The starting design is a 118-residue nanobody that sits against a largely helical face of its target, a DUF2255 family protein from a Chloroflexota bacterium.

Target sequence: MKAFPPADLARLRREGEVRIEPAAQDRERPAKPIIWVVTDDSGVFVRSYLGARGKWYQRLRKDPRATLHVGRQRIPVRARAVSGGALNKRVDDAYLHKYGKRSPDSTAAMLKPNVRRTTLRLVPA

Starting nanobody: EVQLQESGGGLVQAGGSLRLSCAASGSISNAILVGWYRQAPGKQREVVAVISSSGSIYYVDSVKGRFTISRDNAKNTVYLQMNSLKPEDTAVYYCNVKKYTGKLISEWGKGTLVTVSS

In silico complex, binder last:
């Protein structure tokens, strides 16, 4: 698998909010919902705060191609569903480390079982 | 609904230690986050240490290496061991439990005062 350029990783690590634009969207205006993104040594991860009902998440489960919008920068990505207790604990740690001080309630919401089950790894397209 | 009661606060000299306890009136084993926050005079309440349901632990940088959070699910109790205390640690310390019951609910204790003198 391709690695993200170090500059992209650094920016994703710093940015509090990004927008995700799934490639496959219906005939209407494309949605670019705000999401949180976390990183660790093993990769880049996202979760749907609405759990499996999140529309952007549902679209990526059918077609994994998307674009991350970080300000004006566009980063093409592909999503992979991931699972496993050890991975989910590392992703929980990443959310706590990045957002836990400023946004404790929202961070706790990202750790709920139904949200944890939506964990996706993002890789460069 | 869970009621939380803190204990173990008091006056201690710099360099000393205190152990805070938080007794919950019900089970905390399934709480999403449990832990400790503090509020110094004139400041906003800030996180000190929390434990997630997966066992992930976060400490604010100013206490890392000096404070240790732990929990005893059988006793529904959360602890904060505070070592190498500094005057800057002076604050009211609050226990907090965040649970999911269809929505995220945040429960707070009444607080226990910790005063660290020079």
């Amino acid at each position: 698998m391709k690695a993200f350029p170090p500059a992209d990783l650094a920016r994703l690590r710093r940015e509090g909010e990004v927008r995700i634009e799934p490639a496959a969207q219906d005939r209407e205006r494309p949605a670019k919902p705000i999401i949180w993104v976390v990183t660790d040594d093993s990769g880049v991860f996202v979760r749907s705060y609405l759990g499996a009902r999140g529309k952007w998440y549902q679209r990526l489960r059918k077609d994994p191609r998307a674009t991350l919008h970080v300000g004006r920068q566009r980063i093409p990505v592909r999503a992979r569903a991931v699972s496993g207790g050890a991975l989910n604990k590392r992703v929980d740690d990443a959310y706590l480390h990045k957002y836990g001080k400023r946004s404790p309630d929202s961070t706790a919401a990202m750790l709920k079982p139904n949200v944890r089950r939506t964990t996706l790894r993002l890789v460069p397209a | 609904e869970v009621q939380l009661q803190e204990s173990g606060g008091g006056l201690v000299q710099a360099g000393g230690s205190l152990r805070l306890s938080c007794a919950a009136s019900g089970s905390i084993s399934n709480a999403i986050l449990v832990g400790w926050y503090r509020q110094a005079p004139g400041k906003q309440r800030e996180v000190v240490a929390v434990i997630s349901s997966s066992g992930s632990i976060y400490y604010v940088d100013s206490v890392k290496g000096r404070f240790t959070i732990s929990r005893d699910n059988a006793k529904n109790t959360v602890y904060l061991q505070m070592n190498s205390l500094k005057p800057e640690d002076t604050a009211v310390y609050y226990c907090n439990v965040k649970k999911y019951t269809g929505k995220l609910i945040s429960e707070w204790g009444k607080g226990t005062l910790v005063t660290v003198s020079s």

Numbering runs sequentially along each chain and follows no antibody scheme. All structures and effects described here come from computational prediction, and real binding may differ.

The nanobody's CDR2 loop lies along target residues Asp92 to His97, while framework Val47 meets target Lys101. CDR1 supplies the hydrophobic Ile32 and Leu33, and CDR3 covers the target from Pro104 to Lys112, with binder Lys98 forming a salt bridge to target Asp105. Each mutant is made from the working design, the best so far, and compared with it.

The first mutant combines Leu33Asn, Ser56Asp, Tyr100Leu and Leu104Ser. In that order, the original residues touch target Leu96 and Ala108, hydrogen-bond to Asp93, lie against Lys112, and meet Asp105 and Ala108. Predicted binding is much weaker, and no reliable pose emerges. Making two leucines polar and placing an acid beside target Asp93 could both contribute.

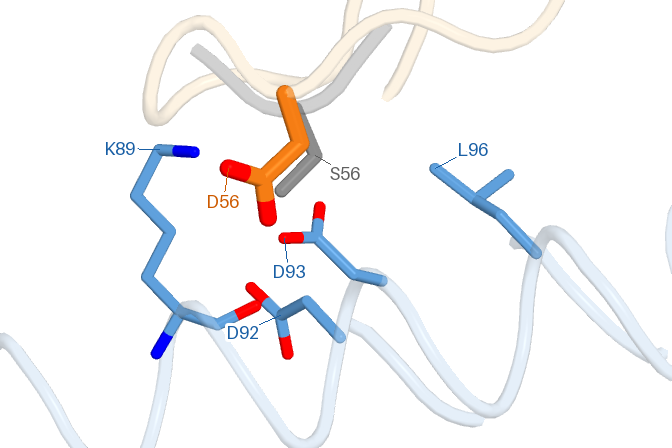
Ser56Asp is overlaid on the earlier pose near target Asp92 and Asp93, with the old side chain gray, the new one orange and target residues blue. Dashes in these pictures mark polar contacts in a single prediction; the discussion ignores those that don't recur across predictions.

Next come Val50Phe, Ser56Lys, Lys98Tyr and Tyr100Glu, replacing residues that respectively graze target Leu96, bond to Asp93, pair with Asp105 and touch Lys112. The set is predicted to be highly damaging. The nanobody's placement becomes uncertain, perhaps partly because tyrosine cannot form the salt bridge.

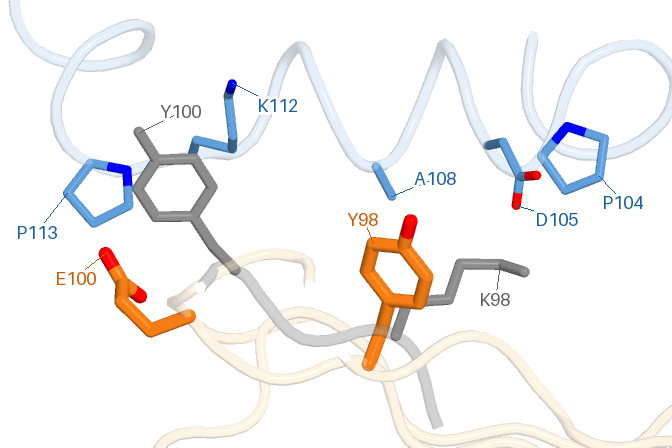
Lys98Tyr and Tyr100Glu are overlaid on the earlier pose near target Asp105 and Lys112.

Ser52Ile, Tyr58Phe, Tyr100Pro and Ser106Ala follow. Ser52 lightly touches target Leu96 and Leu111, Tyr58 rests on target Leu96 and His97, Tyr100 meets target Lys112, and Ser106 grazes target Asp105. Together the edits are predicted to weaken binding greatly. No dependable pose is available to explain why, although proline could distort CDR3.

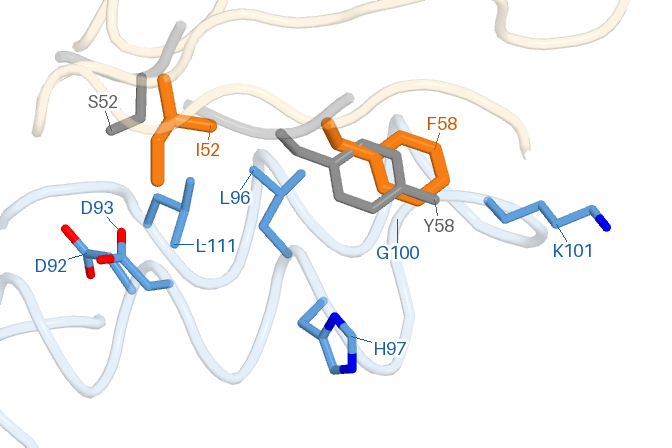
Ser52Ile and Tyr58Phe appear with target Leu96, His97 and Leu111.

Leu33Ala alone shortens the side chain that spans target Leu96 and Ala108. Predicted binding is far weaker, with no clear arrangement of the complex. Position 33 probably needs more hydrophobic bulk than a methyl group, either to cover the target or to support its own loop.

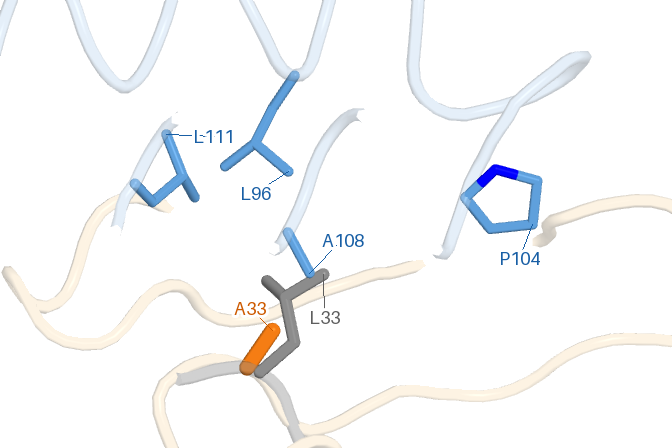
Leu33Ala is shown beside target Leu96 and Ala108.

Another mutant carries Ser52Ile, Tyr100Glu, Leu104Ile and Ser106Asp. Ser52 lies near target Leu96 and Leu111, and the three CDR3 residues between them touch target Asp105, Ala108 and Lys112. The combination is predicted to be severely damaging and yields no trustworthy pose. Repulsion between the new Asp106 and target Asp105 is one possible cause.

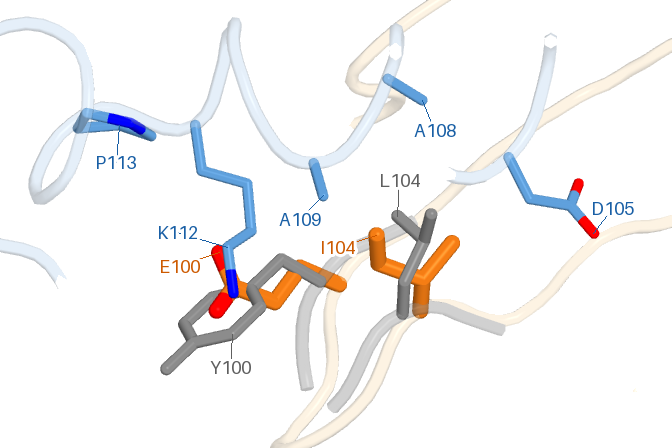
Leu104Ile and Tyr100Glu appear near target Asp105, Ala108 and Lys112.

Ile32Glu, Ser52Val, Gly55Tyr and Tyr58Asp alter CDR1 and CDR2. Ile32 nestles against target Ala108, Leu111 and Lys112, Gly55 skims target Lys89, and Ser52 and Tyr58 adjoin target Leu96. Predicted binding is much weaker, and the pose is unresolved. Two acids facing partly hydrophobic surface are likely costly, because charges resist losing their surrounding water.

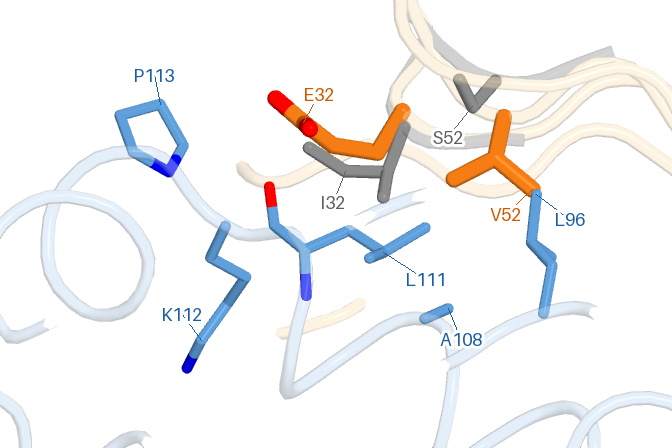
Ile32Glu and Ser52Val are laid onto the earlier pose by target Leu96, Ala108 and Leu111.

Ser52Arg replaces only the small residue that brushes target Leu96 and Leu111. This edit is predicted to weaken binding sharply. The nanobody finds no convincing position, which suggests that a long, charged side chain fits poorly beside these leucines.

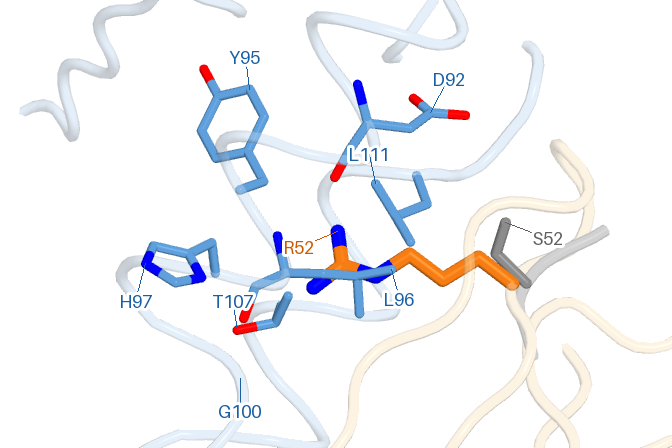
Ser52Arg is laid onto the earlier pose among target Asp92, Leu96 and Leu111.

Ser52Arg is then combined with Ile32Val, Leu33Phe and Tyr100Arg, at positions that collectively touch target Leu96, Ala108, Leu111 and Lys112. Predicted binding is far weaker, without a reliable pose. Arg52 could account for this by itself, so little is learned about its companions.

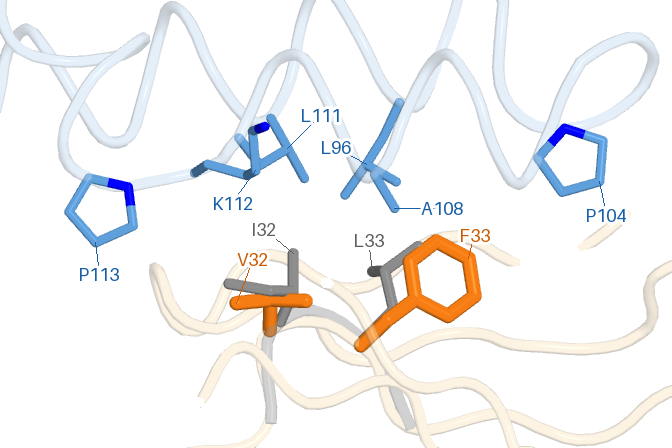
Ile32Val and Leu33Phe are overlaid on the earlier pose near target Leu96, Ala108 and Leu111.

Tyr58Leu exchanges the ring resting on target Leu96 and His97 for a branched aliphatic chain. Predicted binding is much stronger, and this becomes the working design. Leu58 keeps both contacts and adds target Gly100 and Lys101. Binder Tyr37 and Val47 reach target Pro104, and the Ile57 backbone hydrogen-bonds to target His97, although Leu33 leaves target Leu96 and Leu104 leaves target Asp105. The smaller side chain seems to let CDR2 and the framework settle closer.

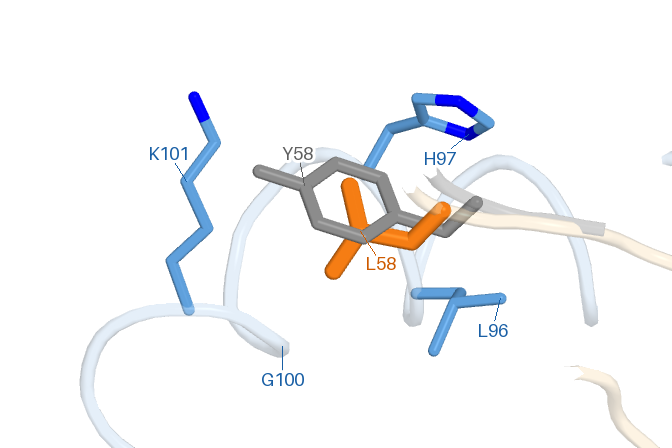
Tyr58Leu is shown with target Leu96, His97, Gly100 and Lys101.

Leu58Ile moves the branch point of the side chain covering that patch. The edit is predicted to be tolerated, without gain, so Leu58 stays. Isoleucine touches the same residues and Tyr100 gains target Pro113, but CDR2 loses its hydrogen bonds to target Asp92 and His97 and its packing against Asp93. Either aliphatic shape apparently suits the site.

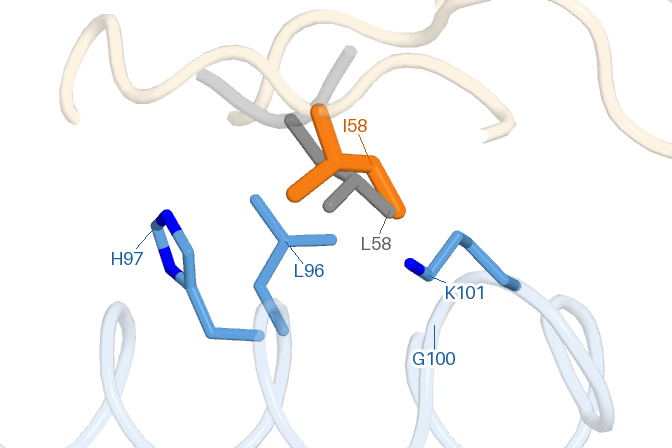
Leu58Ile is shown against target Leu96, His97, Gly100 and Lys101.

Asn30Asp, Ile57Thr, Leu58Phe and Tyr100Phe come together. Asn30 has no steady partner, Ile57 bonds to target His97, Leu58 covers the patch around it, and Tyr100 meets target Lys112. Predicted binding is weaker. Phe100 adds target Ala108 and Ala109, but Phe58 misses target Gly100 and the backbone bond disappears. The framework also loses target Pro104 and the salt bridge from its Asp61 to target Lys101. A ring at 58 may undo the closer seating, though its effect is not isolated.

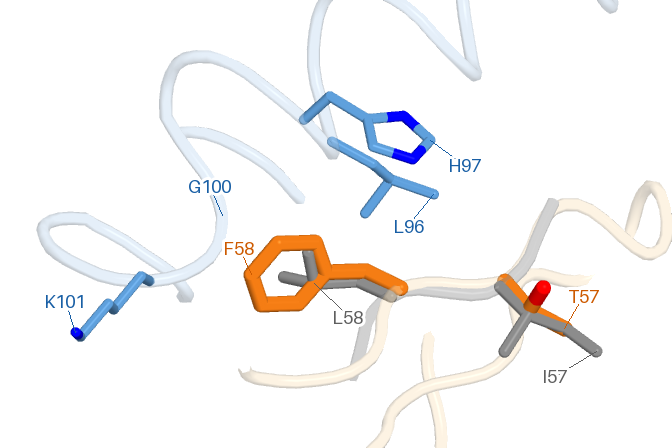
Leu58Phe and Ile57Thr appear beside target Leu96, His97 and Lys101.

Ile32Leu reshapes the side chain lying against target Ala108, Leu111 and Lys112. Predicted binding is essentially unchanged, and the edit is not kept. Leucine preserves those contacts, while binder Leu104 loses target Ala108 and Ala109. Exact branching seems unimportant at 32.

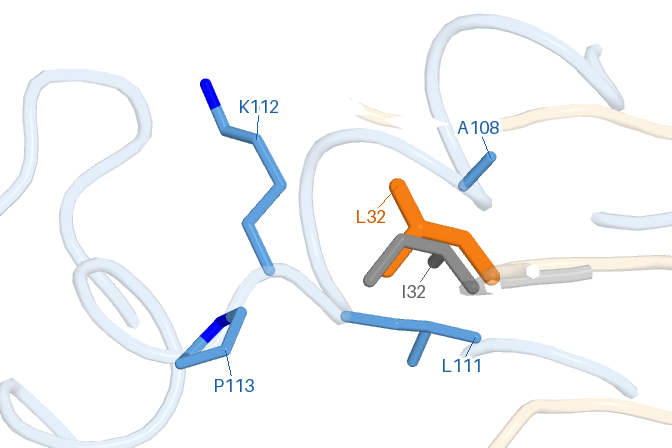
Ile32Leu is drawn with target Ala108, Leu111 and Lys112.

Ser54Tyr, Gly55Trp, Ser56Val and Ser106His enlarge residues that respectively hydrogen-bond to target Asp92, skim Lys89, touch Asp93 and graze Asp105. The mutant is predicted to be very damaging to binding. Val56 spreads over more of the helix and His106 hydrogen-bonds to target Asp105, but Tyr54 trades its bond for contact with target Arg116. Ile57 loses its bond to target His97, and Tyr37 leaves target Pro104. The added bulk may shift CDR2 at a cost the new contacts cannot repay.

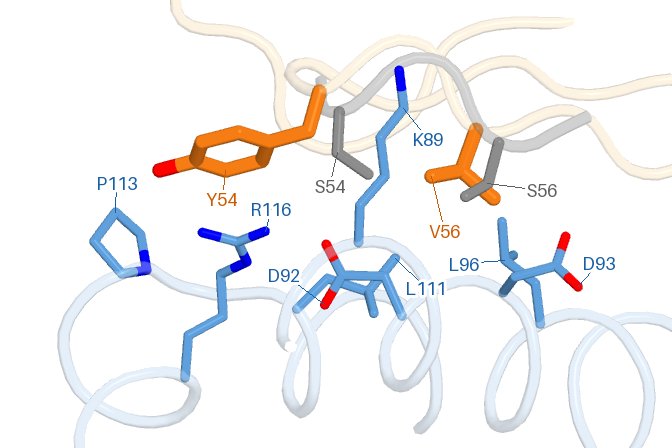
Ser56Val and Ser54Tyr appear with target Asp92, Asp93 and Arg116.

Ser56Pro changes just the residue lying on target Asp93. It is predicted to be advantageous and joins Leu58 in the working design. Proline retains that contact and adds target Lys89, while binder Leu104 loses target Ala109. Its ring restricts the backbone and may hold CDR2 in a suitable shape.

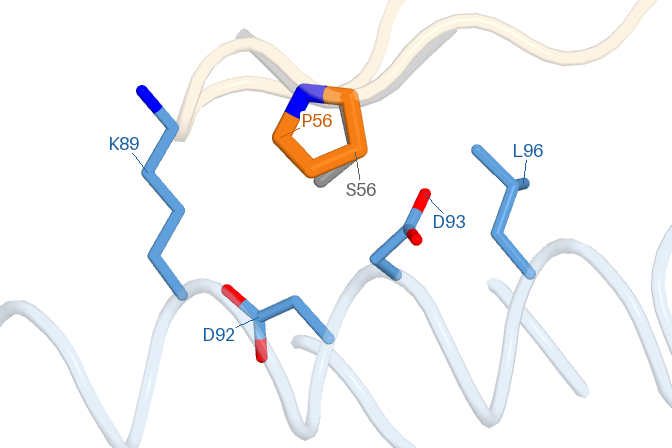
Ser56Pro is shown beside target Lys89 and Asp93.

Ile32Val trims one carbon from the residue touching target Ala108, Leu111 and Lys112. Predicted binding stays about the same, so the working design retains isoleucine. Valine no longer reaches target Leu111, a contact that appears dispensable at this position.

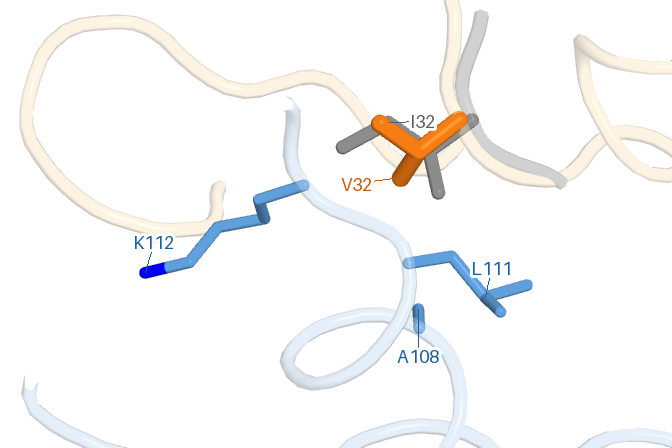
Ile32Val is drawn near target Ala108, Leu111 and Lys112.

The next mutant has Leu33Tyr, Ile57Arg, Tyr100Leu and Leu104Gly. Both original leucines touch target Ala108, Ile57 bonds to target His97, and Tyr100 lies along target Lys112. These edits are predicted to weaken binding greatly, leaving no credible pose. Crowding at 33 and lost packing at 104 are plausible causes that cannot be separated.

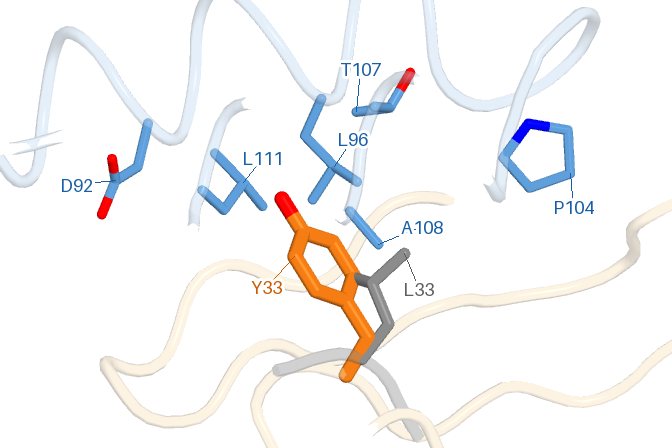
Leu33Tyr is overlaid on the earlier pose near target Leu96, Pro104 and Ala108.

Ile32Val is now joined by Val50Leu, Ser52Thr and Lys99Arg. Ile32 meets target Ala108, Leu111 and Lys112, Val50 and Ser52 graze target Leu96, and Lys99 has no steady contact. Predicted binding is stronger, and all four edits are kept. Leu50 packs against target Leu96 and Gly100, and Thr52 against target Leu96 and Leu111. Val32 retains only target Ala108, Arg99 remains unengaged, and target Lys101 gains binder Val60 but loses its salt bridge to binder Asp61. Modest filling at 50 and 52 is the likeliest explanation, although neither edit is tested alone.

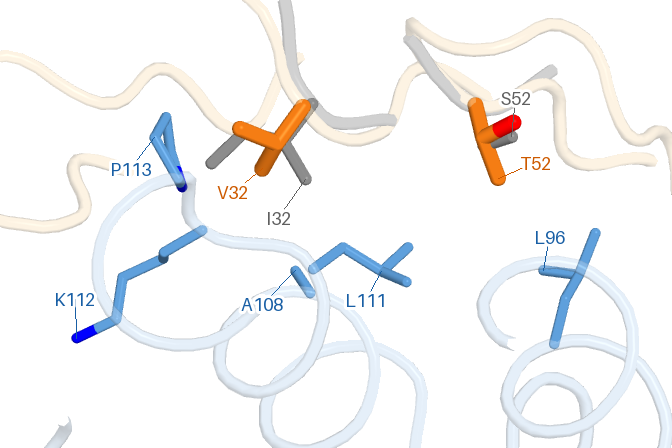
Ile32Val and Ser52Thr appear with target Leu96, Ala108 and Leu111.

This last mutant is the best overall, with predicted binding much stronger than at the start and a confidently modelled interface. It carries Ile32Val, Val50Leu, Ser52Thr, Ser56Pro, Tyr58Leu and Lys99Arg.

Final nanobody: EVQLQESGGGLVQAGGSLRLSCAASGSISNAVLVGWYRQAPGKQREVVALITSSGPILYVDSVKGRFTISRDNAKNTVYLQMNSLKPEDTAVYYCNVKRYTGKLISEWGKGTLVTVSS

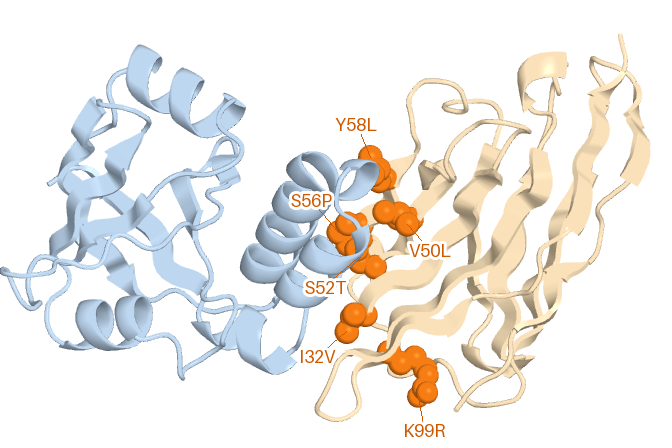
The whole complex shows the target in pale blue and the binder in pale orange, with side chains that differ from the start as orange spheres.

For this target, the predictions favor moderately sized, mostly aliphatic side chains over the helical surface around its Leu96 and Ala108. Single edits give the clearest evidence: leucine or isoleucine at binder position 58, proline at 56 and a retained leucine at 33, while 32 accepts isoleucine, leucine or valine. Leu50 and Thr52 are favored as part of a group. Around this core, the best model keeps polar links from Ser54, the Ile57 backbone and Lys98 to target Asp92, His97 and Asp105, respectively. Binder Tyr100 and Leu104 cover the region around target Lys112, and the framework rests on target Lys101 and Pro104.

The predictions argue against alanine at 33, arginine at 52 and tyrosine at 58. Less certainly, because those edits come in groups, they also disfavor phenylalanine at 58, large rings at 54 and 55, and acids facing the target's hydrophobic patch or its aspartates.